Researcher: The target is small ribosomal subunit protein bS6 from Nitrospirota: MELYESLFIIRPTLSDEETTTLIEKMKGTVTKNGATLVRAENWGRKKLAYEIKRERKGTYVYFYFQGPGTTIADLERAYRLEDSIIKFLTVKLEQEPAPPRGAPVAAPAAQGATVGGVQ

The starting nanobody, numbered sequentially along its chain, is: EVQLVESGGGLVQPGRSLTLSCAASGFNIRFYRMGWYRQAPGKQRELVAAIDNEDINYADSVKGRFTISRDNAKNSIYLQMNSLRPEDTALYYCAASHLFLDEGTYWGQGTQVTVSS

In silico complex, binder last:
């Protein structure tokens, strides 16, 4: 039994309803293989660091789950079959991740950031 | 809450070694390109070493002397600095950039390394 984090990025052109349906499909792929889906989070639409499959934005979805290693093969195969999933990465964990409190908080400005009279 | 906390800086003599540590919280470093930067007084901040899932990069001035490493279980990166020289004196910063998302760069507060007789 292993711990995994997996992210995938969905094309921004899907409606909210289509996006939810796709996310639920991927959740089902995790659980049908005997894995326990501990967290599934939609972090919303994000700017991409570079263009991926002609998109410059995408919906970032995060899964944390626990299960046999075969779950990864099935999940990533399912990702590859979906034209609307433009990027994914799954990592194996040695220990439980820190509990999130929702979407990541924007980092504070770097120390050298110019202060422009913002209130 | 996203934080990068550097430690391990100090005053050392030339030729000695130091190990810097950076502990990350609020995000999983496996989804990020992590790095060490340094800034000497009056100089621009410069890359020292960077690491992600695929690659490790070093500035030419530190190749063969410095080694970056990552401990995913501790959500931390390290910089092993050997054969330290006075020109390595600087404030050393830990930095993180997401592999895929344009979130800008997260920076730590820095740890001072001073190499002098």
């Amino acid at each position: 039994m292993e711990l995994y984090e997996s992210l995938f990025i969905i094309r921004p052109t899907l409606s909210d309803e289509e996006t939810t349906t796709l996310i639920e499909k991927m959740k089902g792929t995790v659980t049908k293989n005997g894995a326990t889906l501990v967290r599934a989070e939609n972090w919303g639409r994000k700017k991409l660091a570079y263009e991926i499959k002609r998109e410059r934005k995408g919906t970032y979805v995060y899964f944390y789950f626990q299960g046999p290693g075969t779950t990864i093969a099935d999940l990533e195969r399912a990702y590859r079959l979906e034209d609307s999933i433009i990027k994914f990465l799954t990592v194996k964990l040695e220990q439980e991740p820190a509990p999130p409190r929702g979407a990541p908080v924007a980092a504070p400005a770097a120390q050298g950031a110019t202060v422009g009279g913002v209130q | 809450e996203v934080q990068l906390v550097e430690s391990g800086g100090g005053l050392v003599q030339p030729g000695r070694s130091l190990t810097l540590s950076c502990a990350a919280s609020g995000f999983n470093i496996r989804f990020y390109r992590m790095g060490w930067y340094r800034q000497a007084p009056g100089k621009q901040r410069e890359l020292v070493a960077a690491i992600d899932n695929e690659d490790i990069n070093y500035a030419d001035s530190v190749k063969g002397r410095f080694t970056i490493s990552r401990d995913n279980a501790k959500n931390s990166i390290y910089l092993q600095m050997n054969s330290l020289r006075p020109e390595d004196t600087a404030l050393y910063y830990c930095a993180a950039s997401h592999l895929f998302l344009d979130e800008g760069t997260y920076w730590g507060q820095g740890t001072q390394v001073t190499v002098s007789s």

Modeller: All structures and outcomes here are computed predictions, with no measurements behind them.

Researcher: Would swapping the starting design for the L101M variant improve our hit?

Modeller: No, a large predicted setback. In the binder's CDR3 loop, L101 rests against target K46 and Y60. With methionine, the binder has no reliable placement, so a longer, more flexible chain may fit poorly there.

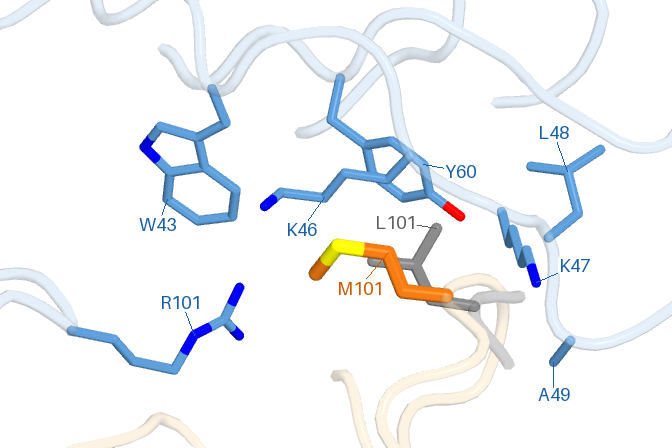
Binder L101M, with the old side chain gray, the new one orange, and target residues including K46 and Y60 blue. Dashes in these pictures mark polar contacts in a single prediction; the text follows the consensus of the predictions, so the two can differ.

Researcher: With L101F, is binding tightened or loosened?

Modeller: Greatly loosened, by the prediction. Leucine's contacts with target K46 and Y60 give way to an uncertain pose. Phenylalanine is also hydrophobic, but its rigid ring may need too much room.

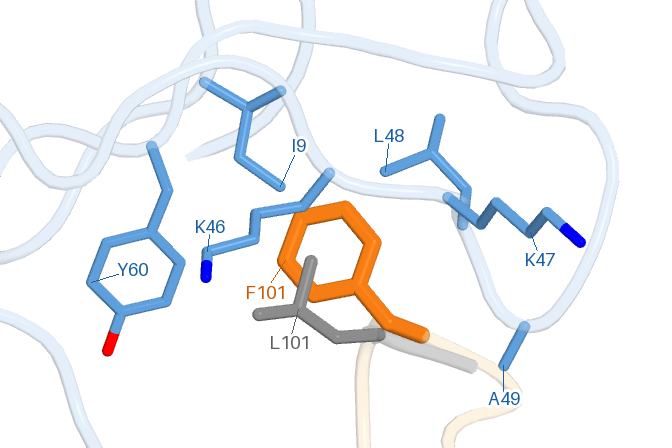
The L101F variant laid onto the earlier pose, near target K46 and Y60.

Researcher: Weaker or stronger: the binder with F31Y?

Modeller: Much weaker, as modelled. In CDR1, F31 lies against target E5, L7, L89 and V91, and the tyrosine variant finds no convincing fit. Burying a hydroxyl on that mostly nonpolar patch is probably costly.

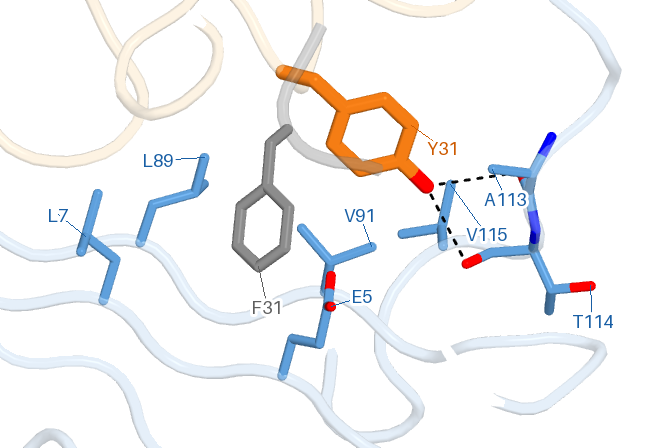
Binder F31Y beside target E5, L7, L89 and V91.

Researcher: Would L101W together with D102F improve on the current lead?

Modeller: No, a large computed setback. Binder L101 meets target K46 and Y60, while its neighbour D102 lies against target K47, their backbones hydrogen-bonded. The variant cannot be placed reliably. Two bulky rings may crowd this stretch, though their effects are inseparable here.

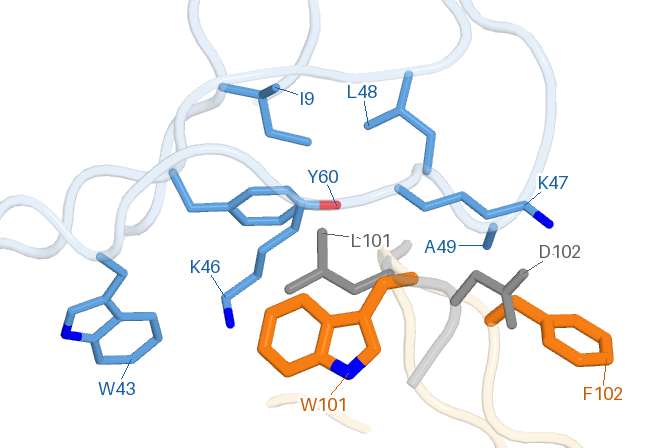
Binder L101W and D102F near target K46, K47 and Y60.

Researcher: Do H98Y and L101Y tighten or loosen binding?

Modeller: They are expected to loosen it sharply. In CDR3, H98 only grazes target L7 and Y60, and L101 also contacts that tyrosine. No dependable pose remains, perhaps because both larger side chains compete for space there.

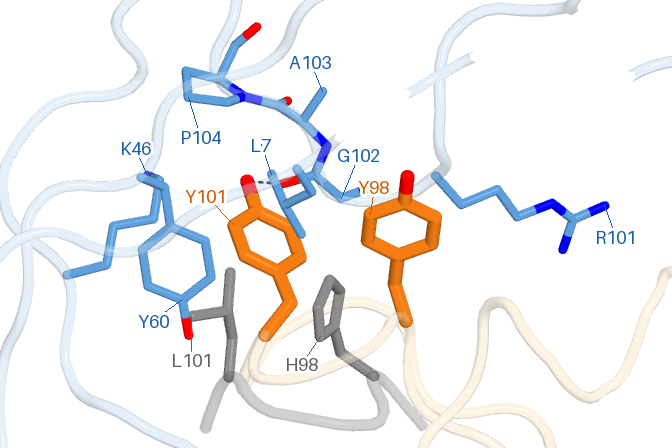
Binder H98Y and L101Y near target L7, K46 and Y60.

Researcher: Is the binder weaker or stronger with L101I?

Modeller: Far weaker in the prediction, with the fit against target K46 and Y60 now uncertain. Isoleucine is leucine's size but branches nearer the backbone, which suggests that exact shape matters here.

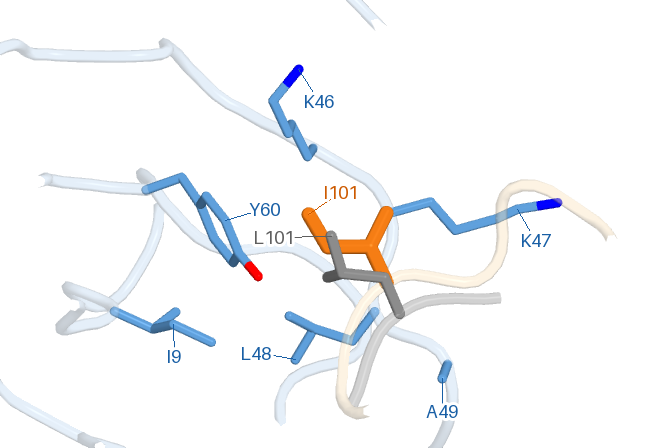
Binder L101I beside target K46 and Y60.

Researcher: Would a design with R30V and L99W be an improvement?

Modeller: No, a major predicted setback. In CDR1, R30 leans on target V91 and hydrogen-bonds to the backbone of target K92. In CDR3, L99 brushes target A49, Y50 and L89. The variant has no trustworthy placement. Valine's side chain cannot donate that bond, and tryptophan may be too large; either could be responsible.

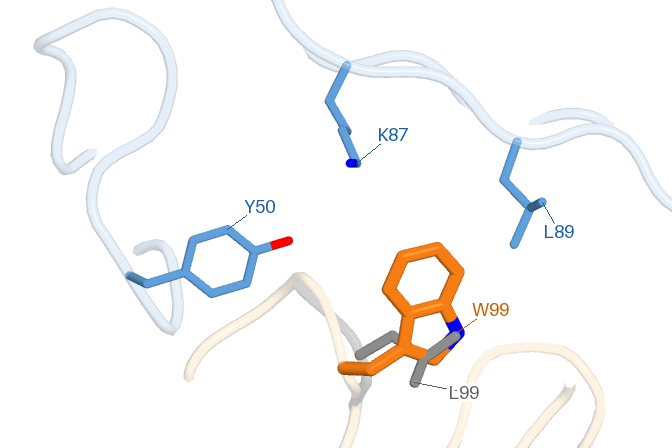
Binder L99W, with the variant laid onto the earlier pose, near target Y50, K87 and L89.

Researcher: With F100I and L101F, does binding tighten or loosen?

Modeller: It loosens greatly, as computed, leaving the pose unresolved. Binder F100 covers target L7, K87 and L89 and shares a backbone hydrogen bond with target A49. Removing its ring may cost packing, but L101F is already damaging alone, so the effect of F100I is unknown.

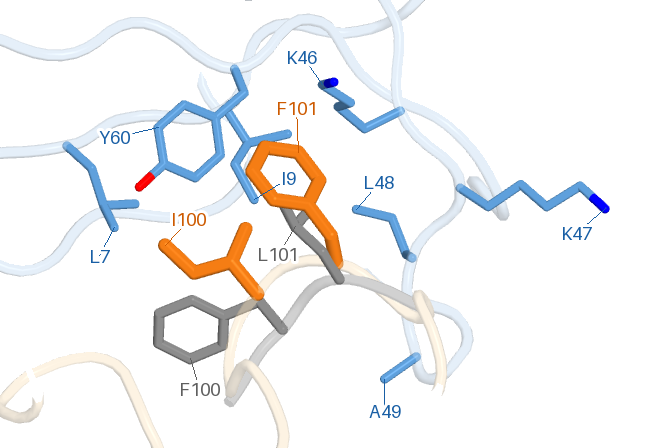
The F100I and L101F variant laid onto the earlier pose, near target L7, A49 and Y60.

Researcher: Weaker or stronger with N28S and Y106F?

Modeller: Neither, by the prediction, so the starting design remains the current lead. In CDR1, N28 hydrogen-bonds to target E5, which the shorter serine scarcely reaches. The pose shifts, CDR3 position 106 trades target A107 for target R101, and binder F100 gains target I9. Losses and gains may cancel.

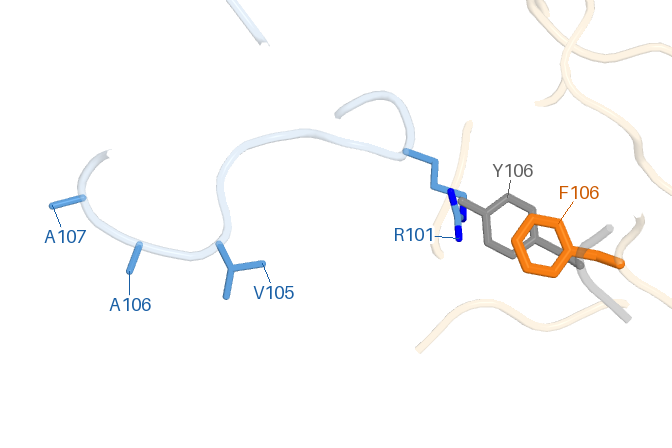
Binder Y106F near target R101 and A107.

Researcher: Would swapping the current lead for the D55R variant improve our hit?

Modeller: Yes, a predicted improvement, and D55R is carried forward. This CDR2 replacement turns a negative charge positive, and the pose shifts. Neither side chain holds a consistent contact with the target, so the contacts do not explain the gain.

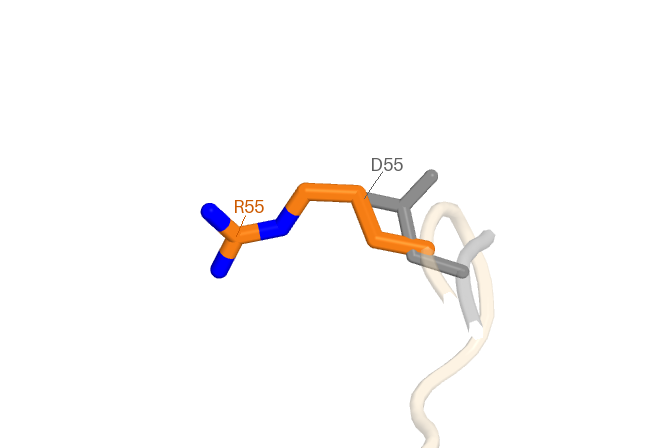
Binder D55R, with no target residue close enough to be drawn.

Researcher: Does adding E103F and Y106F tighten or loosen binding?

Modeller: It tightens it, as modelled, and both CDR3 replacements join the current lead. In the D55R design, neither E103 nor Y106 keeps hold of the target. Now the pose shifts: F103 nestles against target K46, Y60, A103 and P104, and F106 against target P104 and A106. Binder R33 also gains a hydrogen bond to the backbone of target Q119. Nonpolar rings plausibly suit these proline, alanine and tyrosine surfaces, though neither replacement can take sole credit.

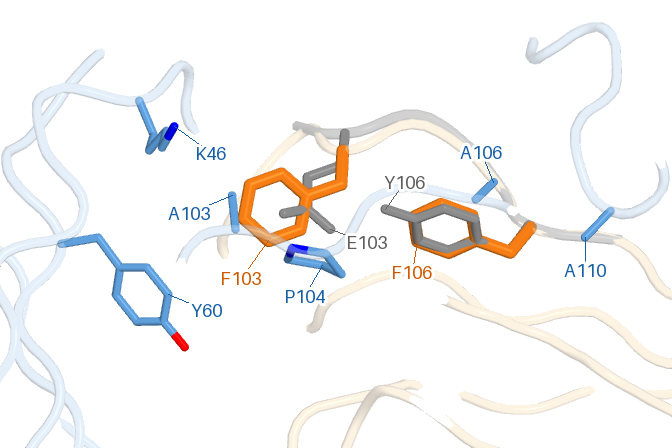
E103F and Y106F, with the old binder laid onto the new pose, near target K46, Y60, P104 and A106.

Researcher: Weaker or stronger: the current lead with N28K?

Modeller: Much weaker, as computed. Asparagine's hydrogen bond to target E5 gives way to an unsettled pose. Lysine could in principle pair with glutamate, but its length may be unsuitable here.

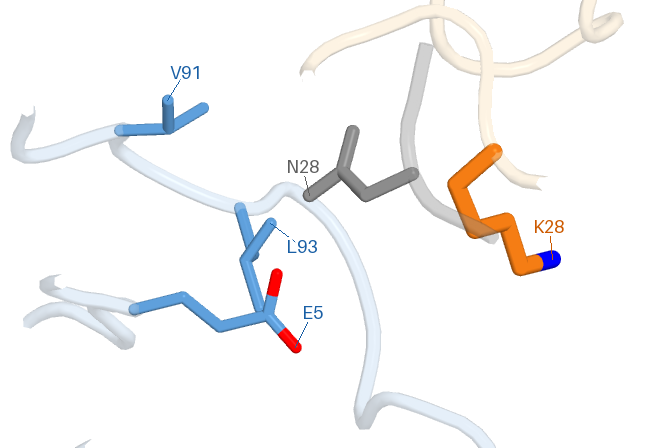
Binder N28K near target E5, V91 and L93.

Researcher: Would N28W with T105L make a better lead?

Modeller: No, a severe predicted setback. Binder N28 bonds to target E5, while T105 in CDR3 touches target T114 and hydrogen-bonds to the backbone of target G116. The variant lacks a credible placement, possibly because both small polar groups are gone.

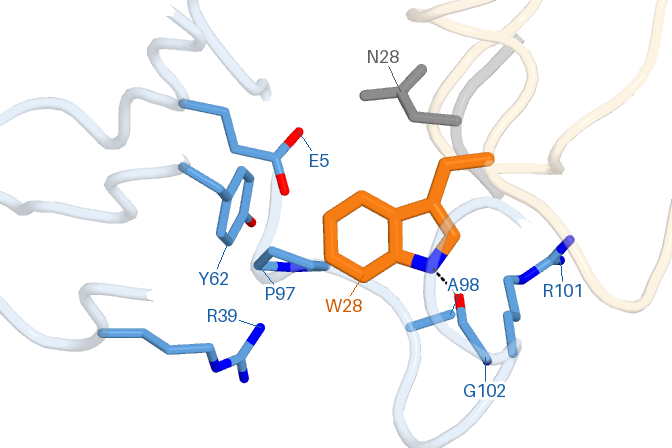
Binder N28W near target E5, R39 and Y62.

Researcher: With F31Y and D102P, is binding tightened or loosened?

Modeller: Greatly loosened in the prediction, with no clear pose. In the current lead, D102 holds target K47 through a salt bridge as well as the backbone bond. Proline has neither the charge nor a backbone NH. However, F31Y is damaging alone on the earlier design, so proline's share is unclear.

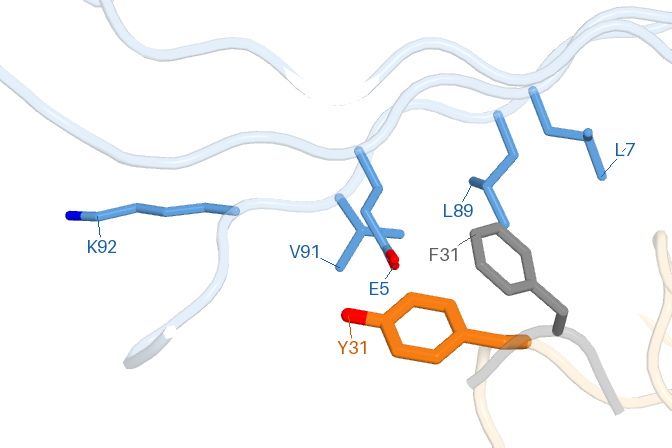
Binder F31Y near target E5, L7, L89 and V91.

Researcher: Is a design with G35I and F106W weaker or stronger?

Modeller: Far weaker, as modelled. In CDR1, G35 skims target V118, whereas isoleucine makes no lasting contact. Binder W106 keeps target P104 but loses A106. As the pose shifts, binder V2 leaves target P104, and binder R33 loses target V118 and Q119. Added bulk at either site may dislodge the target's tail.

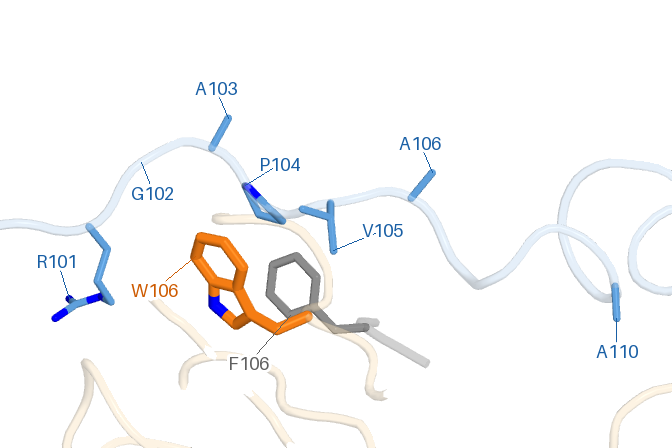
Binder F106W near target P104 and A106.

Researcher: Would L99Y improve on the current lead?

Modeller: No, a large computed setback. Binder L99 has only glancing contact with target A49, Y50 and L89, yet tyrosine leaves the placement uncertain. The earlier design containing L99W also fares badly, so large rings may disturb this part of CDR3.

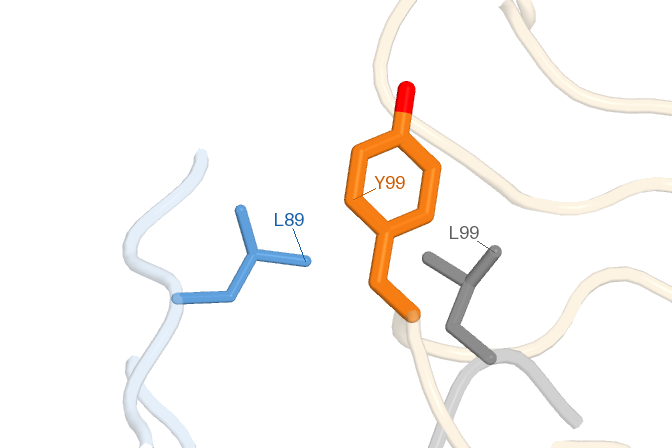
Binder L99Y beside target L89.

Researcher: Does L101E tighten or loosen binding?

Modeller: It is predicted to loosen it severely. In the current lead, L101 rests on target Y60 alone, and glutamate yields no reliable fit. Target K46 is nearby, but may not repay the cost of burying a charge.

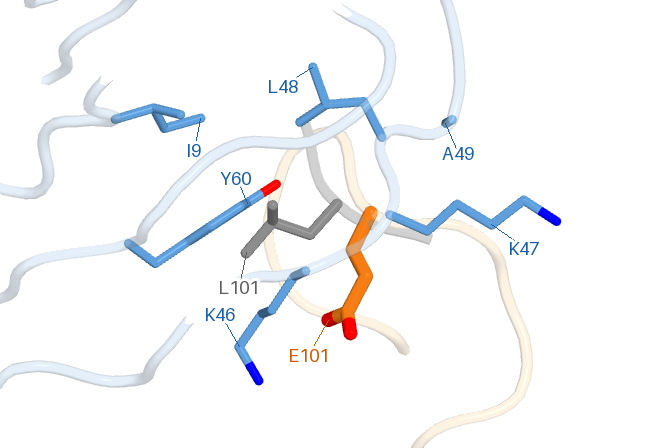
Binder L101E near target K46, K47 and Y60.

Researcher: Weaker or stronger: the binder with L101V?

Modeller: Stronger, by the prediction, and the replacement is kept. Valine contacts target K46 as well as Y60. Binder H98 gains packing against target Y60, binder F100 against target Y50, and binder F103 against target W43. A smaller nonpolar side chain may let the whole loop settle closer. Isoleucine's extra carbon might prevent that, although it appears on an earlier design.

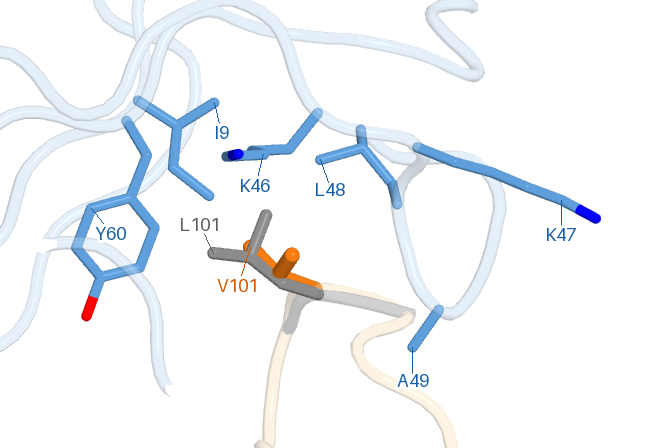
Binder L101V beside target K46 and Y60.

Researcher: Which design ranks best overall?

Modeller: The one carrying D55R, L101V, E103F and Y106F. It ranks far above the start, with a confidently predicted interface: EVQLVESGGGLVQPGRSLTLSCAASGFNIRFYRMGWYRQAPGKQRELVAAIDNERINYADSVKGRFTISRDNAKNSIYLQMNSLRPEDTALYYCAASHLFVDFGTFWGQGTQVTVSS

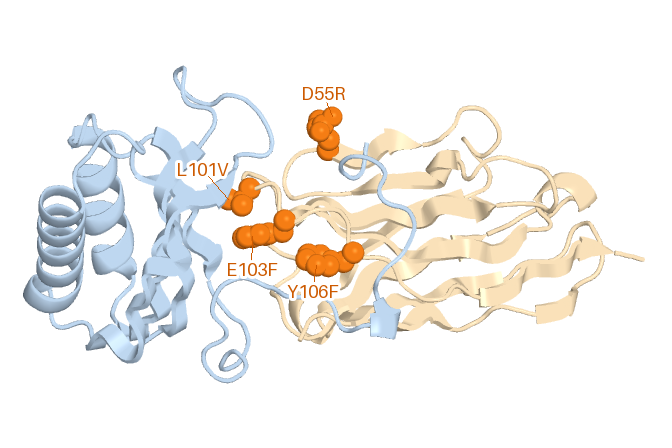
The whole final complex, with the target pale blue, the binder pale orange, and side chains that differ from the start as orange spheres.

Researcher: What does this target want from a binder?

Modeller: The predictions favor a closely fitted CDR3, supported by CDR1. Phenylalanines at binder 31 and 100 cover the strand surface around target L7 and L89. A small nonpolar valine at binder 101 and a ring at 103 meet target K46 and Y60. Binder F100 and D102 pair their backbones with target A49 and K47, the aspartate adds a salt bridge, and binder N28 gives target E5 a short polar partner.

They also favor holding the target's tail. Binder F103 and F106 meet target P104, while binder R33, Y37, S97, T105 and W107 hydrogen-bond to the backbone further along. Arginine is preferred over aspartate at binder 55, for no reason visible in the contacts.

The predictions disfavor longer, aromatic or acidic side chains at binder 101, as well as isoleucine there, tyrosine at 31 or 99, and lysine at 28. Extra bulk at binder 35 and 106 also looks unfavorable, at least in combination.